Client: The target is an archaeal hydroxyacylglutathione hydrolase, with this sequence: MRIRDGVYWYKEKGLFDANTYVIRDELTVLIDPGFEIYLGLRLEEMEEDGINAVDIDLITLTHLHPDHCNATAALKDISGAKVALHPSQMEYLDIMLEEVSRVLGVGTGPKFVVDSVLDENLSIGDTELRIVHTPGHSPGSVCFYVSAEKILICGDLVFEKSIGRTDLPFGNKEELEKSINKISALDTELLLPGHGAIIEGRSNVKRNYEFITECLDRHSRIFQ

The starting minibinder is: MISKPVILFVALYLLDKGRRLAARADSMSPEDREFEEEMLRRMVNQFRREVEENERKEREARQ

A model of the two together, with the target as the first chain:
Amino acid sequence: MRIRDGVYWYKEKGLFDANTYVIRDELTVLIDPGFEIYLGLRLEEMEEDGINAVDIDLITLTHLHPDHCNATAALKDISGAKVALHPSQMEYLDIMLEEVSRVLGVGTGPKFVVDSVLDENLSIGDTELRIVHTPGHSPGSVCFYVSAEKILICGDLVFEKSIGRTDLPFGNKEELEKSINKISALDTELLLPGHGAIIEGRSNVKRNYEFITECLDRHSRIFQ
Amino acid sequence: MISKPVILFVALYLLDKGRRLAARADSMSPEDREFEEEMLRRMVNQFRREVEENERKEREARQ
């Protein structure tokens, strides 16, 4: 579903899936391909919006949890797209692909070749994505910020009135809170989380951060 | 060999999916529910097999 000029949201399809976002300019970038079993349905929705799998130039990830990255290898094979990851994701890649995904028994494994390493910016034509490291939910968590349009693709950092869990191995609550504080300083008109509803409007995004911050401050005071 | 943090990660991940599935069960179509239940069952069975194999390898490495 197109939600802005060149910006598309493909809603998570089930329990093991995540929201997929596509940013289209001279290059077409897909962020978080989701879980492989839902990939066919997602590709059908993309085709209705005029985006064929072979149109995808780049696949990238907010983080390496299975519900976001599992379809990466299959989508790369179907589309011929290159895969680009943030440096923080490269250090975590072997654990998530060799151990976690194998243990879950998802096909022959979600292993894929990483073609390039992202730095702090990615240009896809006139559109520029700023890539911000936001650890806490996972060590390799990043946000993608479309500065011209004030769009934040935040993975599992924040959701509508909620935050990413930190109780899984490699999670860190203090890092998540620091990351939320850092990212909340960005002027954001459209917030695109890894799960659940999108948040439209600067006022709505600001109120969401205020709700989250107030909940965190209340919890912090209890444990002080 | 599977590290202890990965075993814990998968266990907590699957436990959360099981809880979410149970919470949504009455609002799902029978077909969607059966599909999600079968996926979860397959993942749990694979997880059990991998843990059992890892424990066997650990015992053999100590002998």
């Amino acid at each position: 579903m197109r939600i802005r000029d060149g910006v598309y949201w493909y809603k998570e399809k089930g329990l093991f899936d995540a929201n997929t976002y596509v940013i289209r300019d001279e290059l077409t970038v897909l962020i978080d391909p989701g879980f492989e079993i839902y990939l066919g349905l997602r590709l059908e929705e993309m085709e209705e919006d005029g985006i064929n799998a072979v149109d995808i130039d780049l696949i990238t990830l907010t983080h390496l949890h299975p519900d976001h990255c599992n379809a990466t290898a299959a989508l790369k094979d179907i589309s011929g797209a290159k895969v680009a990851l943030h440096p923080s994701q490269m250090e975590y890649l072997d654990i998530m692909l060799e151990e976690v995904s194998r243990v879950l028994g998802v096909g022959t494994g979600p292993k894929f070749v990483v073609d390039s390493v992202l730095d702090e910016n990615l240009s896809i034509g006139d559109t520029e994505l700023r890539i911000v490291h936001t650890p806490g939910h996972s060590p390799g968590s990043v946000c993608f910020y479309v500065s011209a349009e004030k769009i934040l693709i935040c993975g599992d950092l924040v959701f509508e009135k909620s935050i990413g869990r930190t109780d899984l191995p490699f999670g860190n609550k203090e890092e998540l809170e620091k990351s939320i504080n850092k990212i909340s300083a960005l002027d954001t008109e459209l917030l695109l989380p890894g799960h659940g509803a999108i948040i439209e409007g600067r006022s709505n995004v600001k109120r969401n951060y205020e709700f989250i911050t107030e909940c965190l401050d209340r919890h912090s005071r209890i444990f002080q | 060999m599977i590290s202890k943090p990965v075993i814990l990660f998968v266990a907590l991940y699957l436990l959360d999916k099981g809880r979410r599935l149970a919470a949504r069960a009455d609002s799902m179509s029978p077909e969607d529910r059966e599909f999600e239940e079968e996926m979860l069952r397959r993942m749990v069975n694979q997880f059990r097999r991998e843990v059992e194999e890892n424990e066997r390898k650990e015992r053999e490495a100590r002998q």

Consultant: Every structure and binding outcome here is a computed prediction, not a measurement.

Client: In the first round, can you tell me whether Leu40→Phe improves or worsens binding? This leucine in the binder's second helix rests against target Phe16.

Consultant: Neither; it looks neutral in the prediction, so the starting design remains the running best. The ring meets the same Phe16 and finds no new partner, suggesting that either hydrophobic side chain will do.

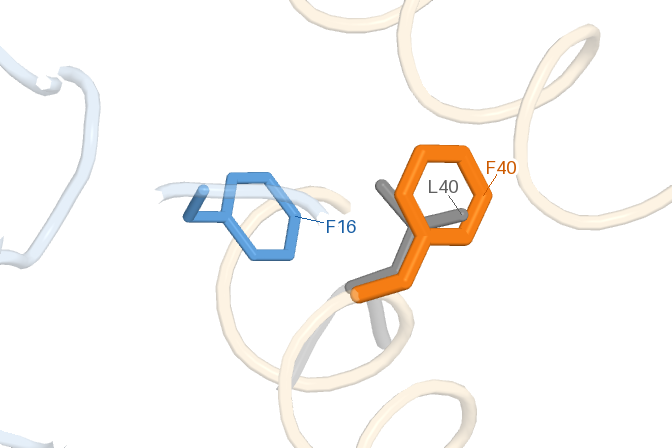
Leu40→Phe beside target Phe16, with the old side chain gray, the new one orange and target residues blue. Here and below, any dashes link polar atoms that lie close in one sampled model; some don't hold up in repeat predictions, and the text doesn't count them.

Client: Is Phe35→Leu bad news for binding? The binder's Phe35, also in the second helix, lies against target Ile37 and Tyr38.

Consultant: Neither good nor bad, as modelled, and the swap is dropped. Leucine keeps Ile37 but lets go of Tyr38, so that contact appears dispensable.

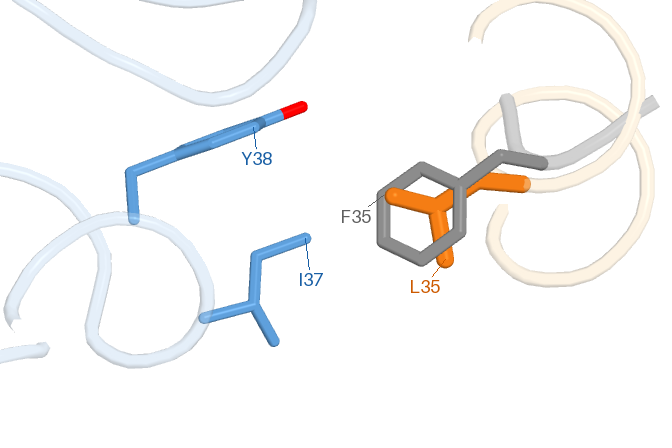
Binder Phe35→Leu with target Ile37 and Tyr38.

Client: What's the outcome of Tyr13→Trp? This tyrosine in the first helix touches target Leu104.

Consultant: A predicted improvement, and it becomes the running best. Tryptophan keeps Leu104 and also reaches target Phe16, Pro66 and Asp67. Its larger ring probably fills space that tyrosine leaves open, outweighing some packing lost elsewhere.

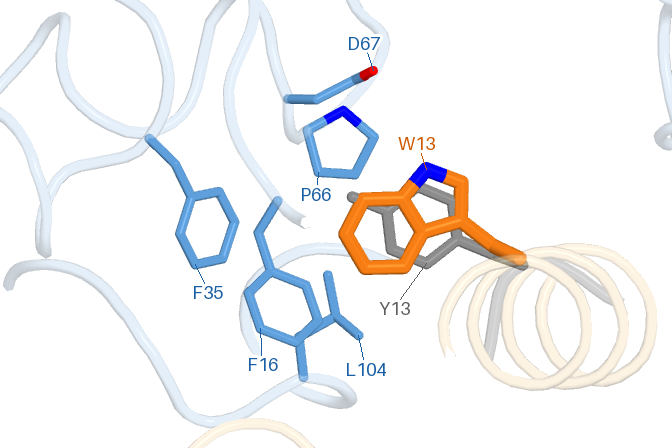
Tyr13→Trp among target Phe16, Phe35, Pro66, Asp67 and Leu104.

Client: Do Pro5→Ala, Met39→Phe and Phe47→Tyr together improve or worsen binding? On the target, the proline touches Phe170, the methionine Phe16 and Ile37, and the phenylalanine Val103, with which it also shares a backbone hydrogen bond.

Consultant: Neither; the set is predicted to be neutral and is not kept. Ala5 and Tyr47 preserve the old contacts, while Phe39 adds target Phe35 and Val106. Binder Met43 loses target Phe35, however, so the ring may partly be taking over a neighbor's job.

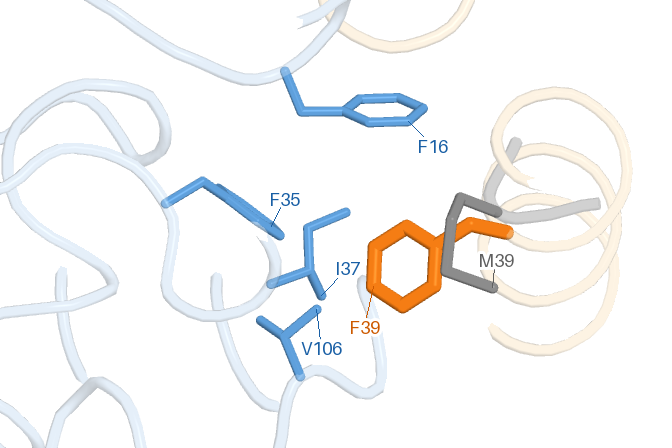
Met39→Phe with target Phe16, Phe35, Ile37 and Val106.

Client: Are Ile2→Glu, Ser3→His and Glu36→Tyr bad news as a set? In the binder's opening loop, Ile2 touches target Val103 and Ser3 hydrogen-bonds to target Glu99. In the second helix, Glu36 hydrogen-bonds to target Tyr38 and the Leu15 backbone.

Consultant: Yes, predicted binding weakens, and we drop them. Glu2 makes no lasting contact, and His3 only grazes target Glu99 and Arg102. Tyr36 lies against target Leu15 and Phe16, keeping the Tyr38 bond but losing the backbone one. Binder Asp16 also loses its salt bridge to target Arg165. These losses may add up, but no single swap can be blamed.

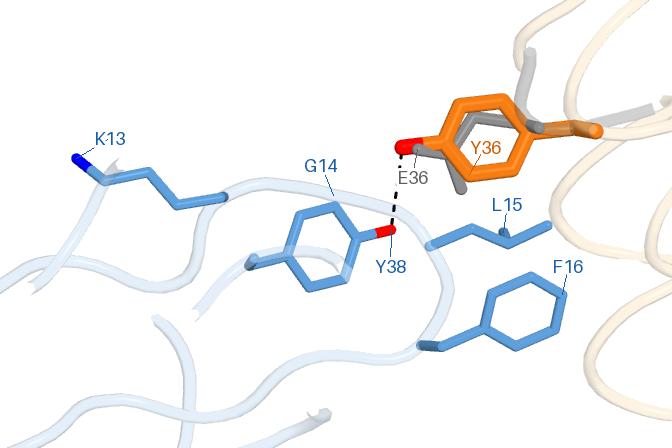
Glu36→Tyr near target Leu15, Phe16 and Tyr38.

Client: What comes of Glu36→Asn, Met39→Phe and Gln46→Ser? Glu36 and Met39 start with the same partners as before, and Gln46, further along their helix, rests on target Leu104 and Gly105.

Consultant: No meaningful shift is predicted, so the running best stands. Asn36 loses both hydrogen bonds and only brushes the target. Phe39 again spreads its contacts, and Ser46 hydrogen-bonds to the backbone of target Val103 and Gly105. Gains and losses may cancel.

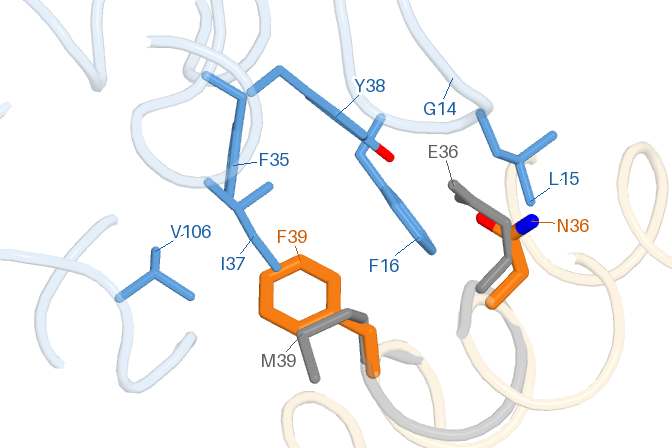
Met39→Phe and Glu36→Asn near target Leu15, Phe16, Phe35, Ile37, Tyr38 and Val106.

Client: Does Phe9→Arg improve or worsen binding? This first-helix ring sits among target His65, Pro66, Met96, Val100, Leu168 and Pro169.

Consultant: It worsens predicted binding greatly and is discarded. No reliable bound arrangement emerges, so there are no new contacts to describe. The pocket is largely hydrophobic, and burying a charge there is probably costly.

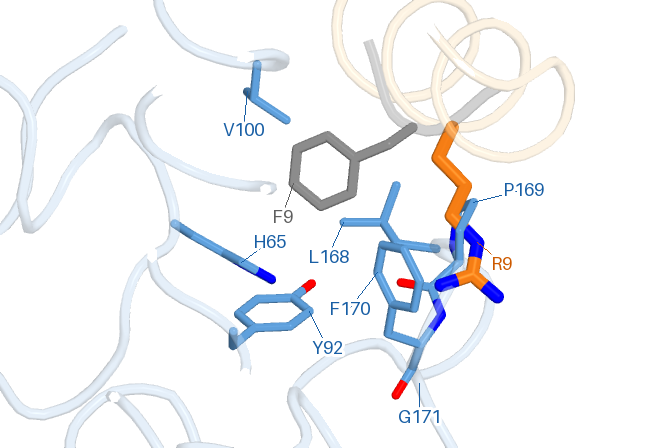
Phe9→Arg laid onto the earlier design's pose, near target His65, Val100, Leu168 and Pro169.

Client: Is it bad news to combine Phe9→Leu, Arg20→His and Arg24→His? Phe9 occupies that pocket, while both arginines, further along the first helix, just skim target Leu15.

Consultant: Neither good nor bad in the prediction, and none is carried forward. Leu9 holds only target Met96 and Pro169, His20 settles against target Leu15, and His24 has no steady partner. Hydrophobic character may matter more than aromaticity at position 9, although the accompanying swaps could mask a cost.

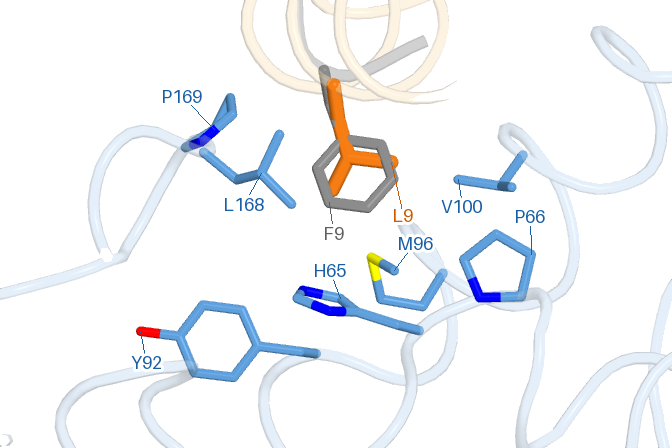
Phe9→Leu near target His65, Pro66, Met96, Val100, Leu168 and Pro169.

Client: What's the outcome of Gly18→Ala? This first-helix glycine has no steady contact with the target.

Consultant: No meaningful predicted shift, so glycine stays. Alanine generally suits helices, but it doesn't reach the target either. The salt bridge from binder Asp16 to target Arg165 disappears, hinting that it contributes little.

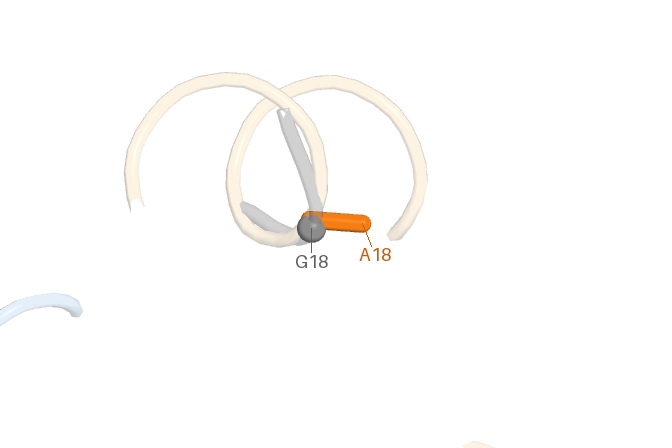
Gly18→Ala, with no target residue close enough to be drawn.

Client: Can you tell me whether Glu36→Val alone improves or worsens binding? The glutamate touches target Leu15 and bonds to its backbone and to target Tyr38.

Consultant: It worsens it, by prediction, and is set aside. Valine touches target Leu15 and Phe16, but its side chain cannot hydrogen-bond, and binder Trp13 loses target Pro66 and Asp67. The site seems to prefer a polar group. Lost bonds may not be the whole explanation, since asparagine also gives them up in a neutral combination.

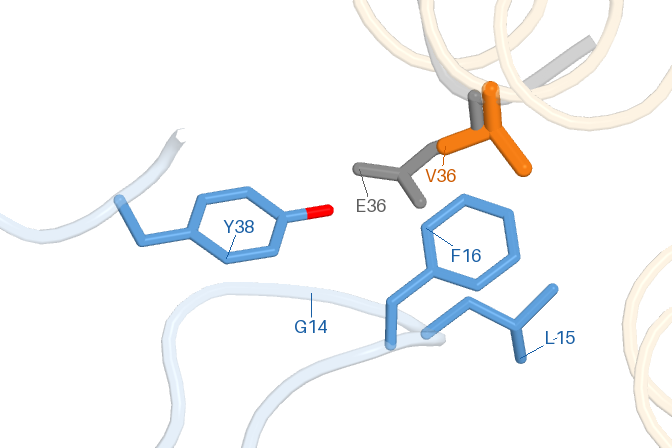
Glu36→Val with target Gly14, Leu15, Phe16 and Tyr38.

Client: Is Phe47→Tyr bad news by itself? This second-helix residue leans on target Val103 and shares a backbone hydrogen bond with it.

Consultant: Neither good nor bad, as computed, so phenylalanine stays. Both interactions survive, and the added hydroxyl finds no target partner, which likely explains the indifference.

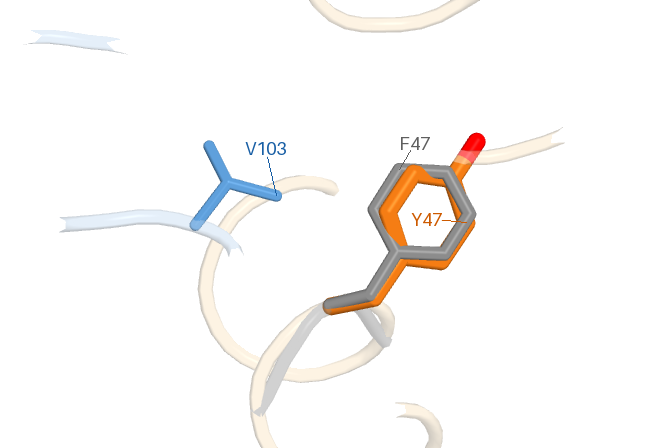
Phe47→Tyr against target Val103.

Client: What does Met39→Leu do to binding? The methionine lies against target Phe16 and Ile37.

Consultant: Nothing meaningful in the prediction, and we keep methionine. Leucine touches the same residues. With phenylalanine also tolerated in combinations, this position seems to accept various hydrophobic shapes.

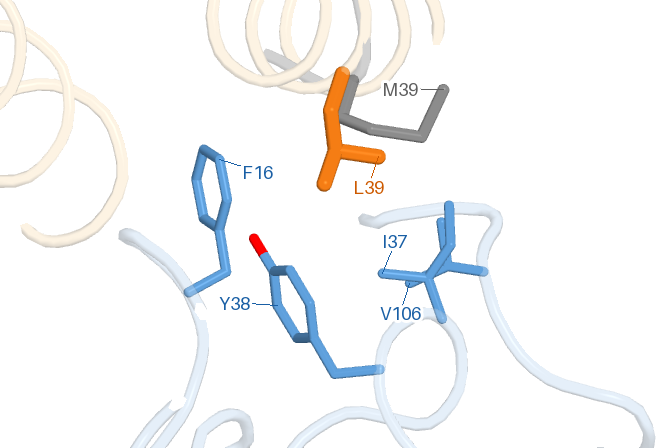
Met39→Leu with target Phe16, Ile37, Tyr38 and Val106.

Client: Do Pro5→Gly, Glu36→Lys and Glu50→Asp improve or worsen binding? Pro5 touches target Phe170, and Glu36 bonds to target Leu15 and Tyr38. Glu50, in the second helix, touches target Val103 and forms a salt bridge with target Arg102.

Consultant: They worsen predicted binding sharply and are dropped. The model finds no dependable placement for the binder. Glycine could loosen the first helix, lysine replaces a hydrogen-bond acceptor with a positive donor, and aspartate shortens the reach toward Arg102. Any of these might contribute.

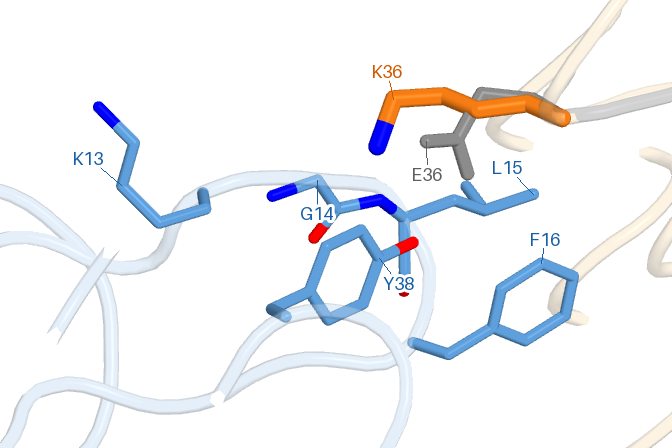
Glu36→Lys laid onto the earlier design's pose, near target Lys13, Leu15, Phe16 and Tyr38.

Client: Is Lys17→Val bad news? This first-helix lysine lies along target Leu15 and Phe16 and hydrogen-bonds to the Leu15 backbone.

Consultant: Neither good nor bad, according to the model, so lysine remains. Valine keeps only Phe16, suggesting that the hydrogen bond is not essential.

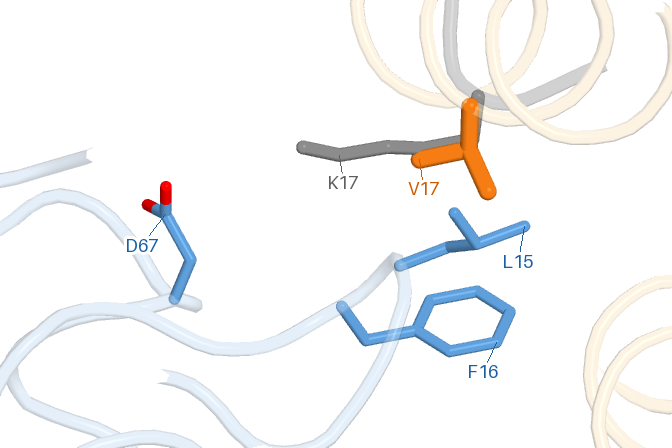
Lys17→Val with target Leu15, Phe16 and Asp67.

Client: What's the outcome of Asp16→Glu, Arg20→Met and Gln46→Ser? Asp16 forms its salt bridge with target Arg165, Arg20 skims target Leu15, and Gln46 rests on target Leu104 and Gly105.

Consultant: A predicted improvement, and all three enter the running best. Glu16 only grazes Arg165, but Met20 packs against Leu15, and Ser46 hydrogen-bonds to the backbone of target Val103 and Gly105. Binder Trp13 also gains target Phe35. Methionine plausibly suits the nonpolar leucine, and a small hydroxyl the exposed backbone. Still, no swap can take the credit alone, and Ser46 makes the same bonds in an earlier neutral set.

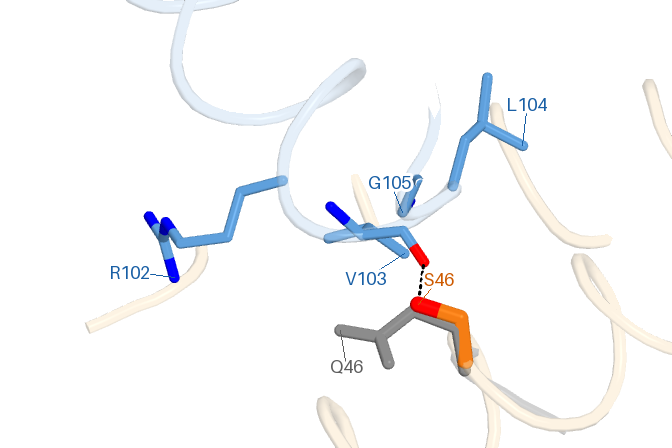
Gln46→Ser with target Arg102, Val103, Leu104 and Gly105.

Client: Does Lys17→Arg improve or worsen binding? The lysine still touches target Leu15 and Phe16 and bonds to the Leu15 backbone.

Consultant: Neither; it is predicted to be neutral and is not adopted. Arginine keeps those interactions and adds a salt bridge to target Asp67, while binder Trp13 loses target Phe35. Since valine is neutral too, polar contacts here seem to buy little.

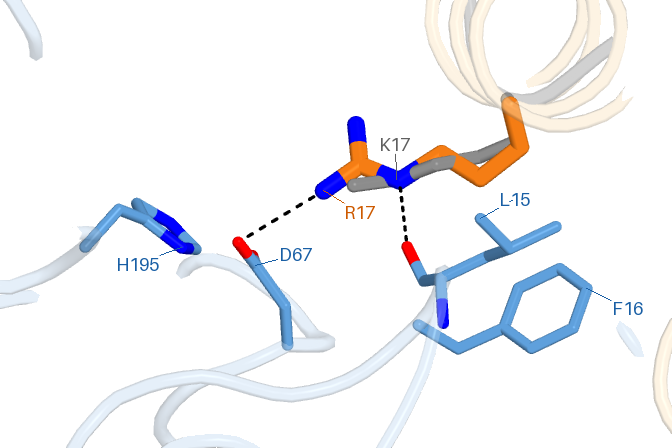
Lys17→Arg with target Leu15, Phe16, Asp67 and His195.

Client: Is Leu21→Glu bad news? This first-helix leucine sits against target Leu15.

Consultant: Yes, very bad news for predicted binding, so leucine stays. No trustworthy complex emerges. A carboxylate probably fits poorly against the nonpolar Leu15, though losing such a modest contact doesn't fully explain so large a drop.

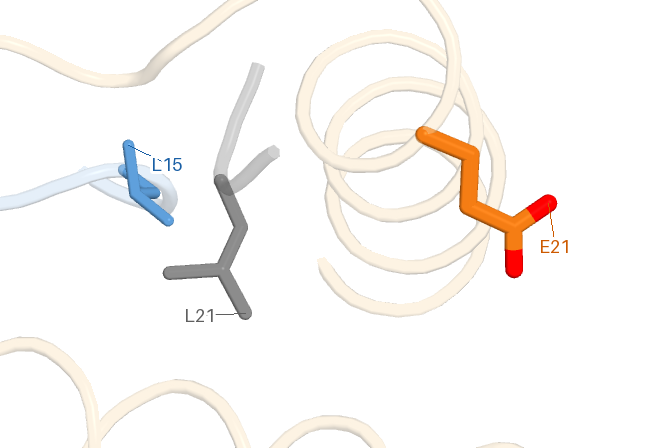
Leu21→Glu laid onto the earlier design's pose, beside target Leu15.

Client: Which design is best overall?

Consultant: The one carrying Tyr13→Trp, Asp16→Glu, Arg20→Met and Gln46→Ser. It is predicted to bind far better than the start, with a confidently modelled interface: MISKPVILFVALWLLEKGRMLAARADSMSPEDREFEEEMLRRMVNSFRREVEENERKEREARQ

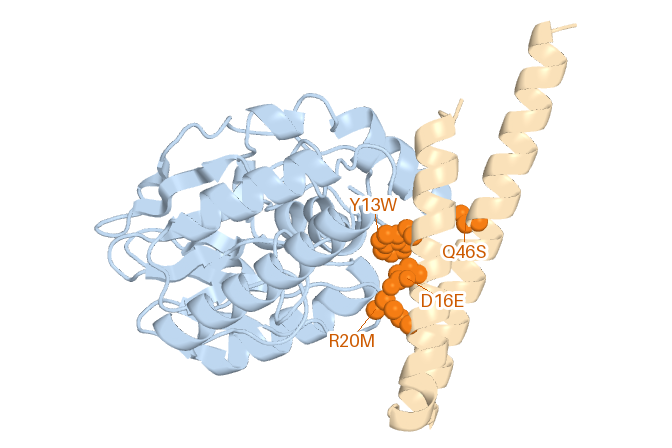
The final complex, with the target pale blue, the binder pale orange and side chains that differ from the start as orange spheres.

Client: So what does this target want from a binder?

Consultant: The predictions favor a hydrophobic face on the first helix. Binder position 9 wants a nonpolar side chain for the pocket around target Met96 and Pro169. Position 13 favors tryptophan, spanning target Phe16, Phe35, Pro66 and Leu104, and this is the only gain traced to a single swap. Leu21 and, less certainly, Met20 suit target Leu15.

On the second helix, they favor glutamate at 36, bonding to target Tyr38 and the Leu15 backbone, and they accept serine at 46 beside the target's backbone. Binder positions 35, 39, 40 and 47 tolerate the hydrophobic or aromatic alternatives tried. Ile2, Ser3, Pro5 and Glu50 are worth retaining provisionally, since the unfavorable swaps there come only in groups.

The predictions argue against arginine at 9, glutamate at 21 and valine at 36, and they cast doubt on tyrosine or lysine at 36. Salt bridges from positions 16 and 17 appear to add little, so well-fitted nonpolar packing looks like the better priority.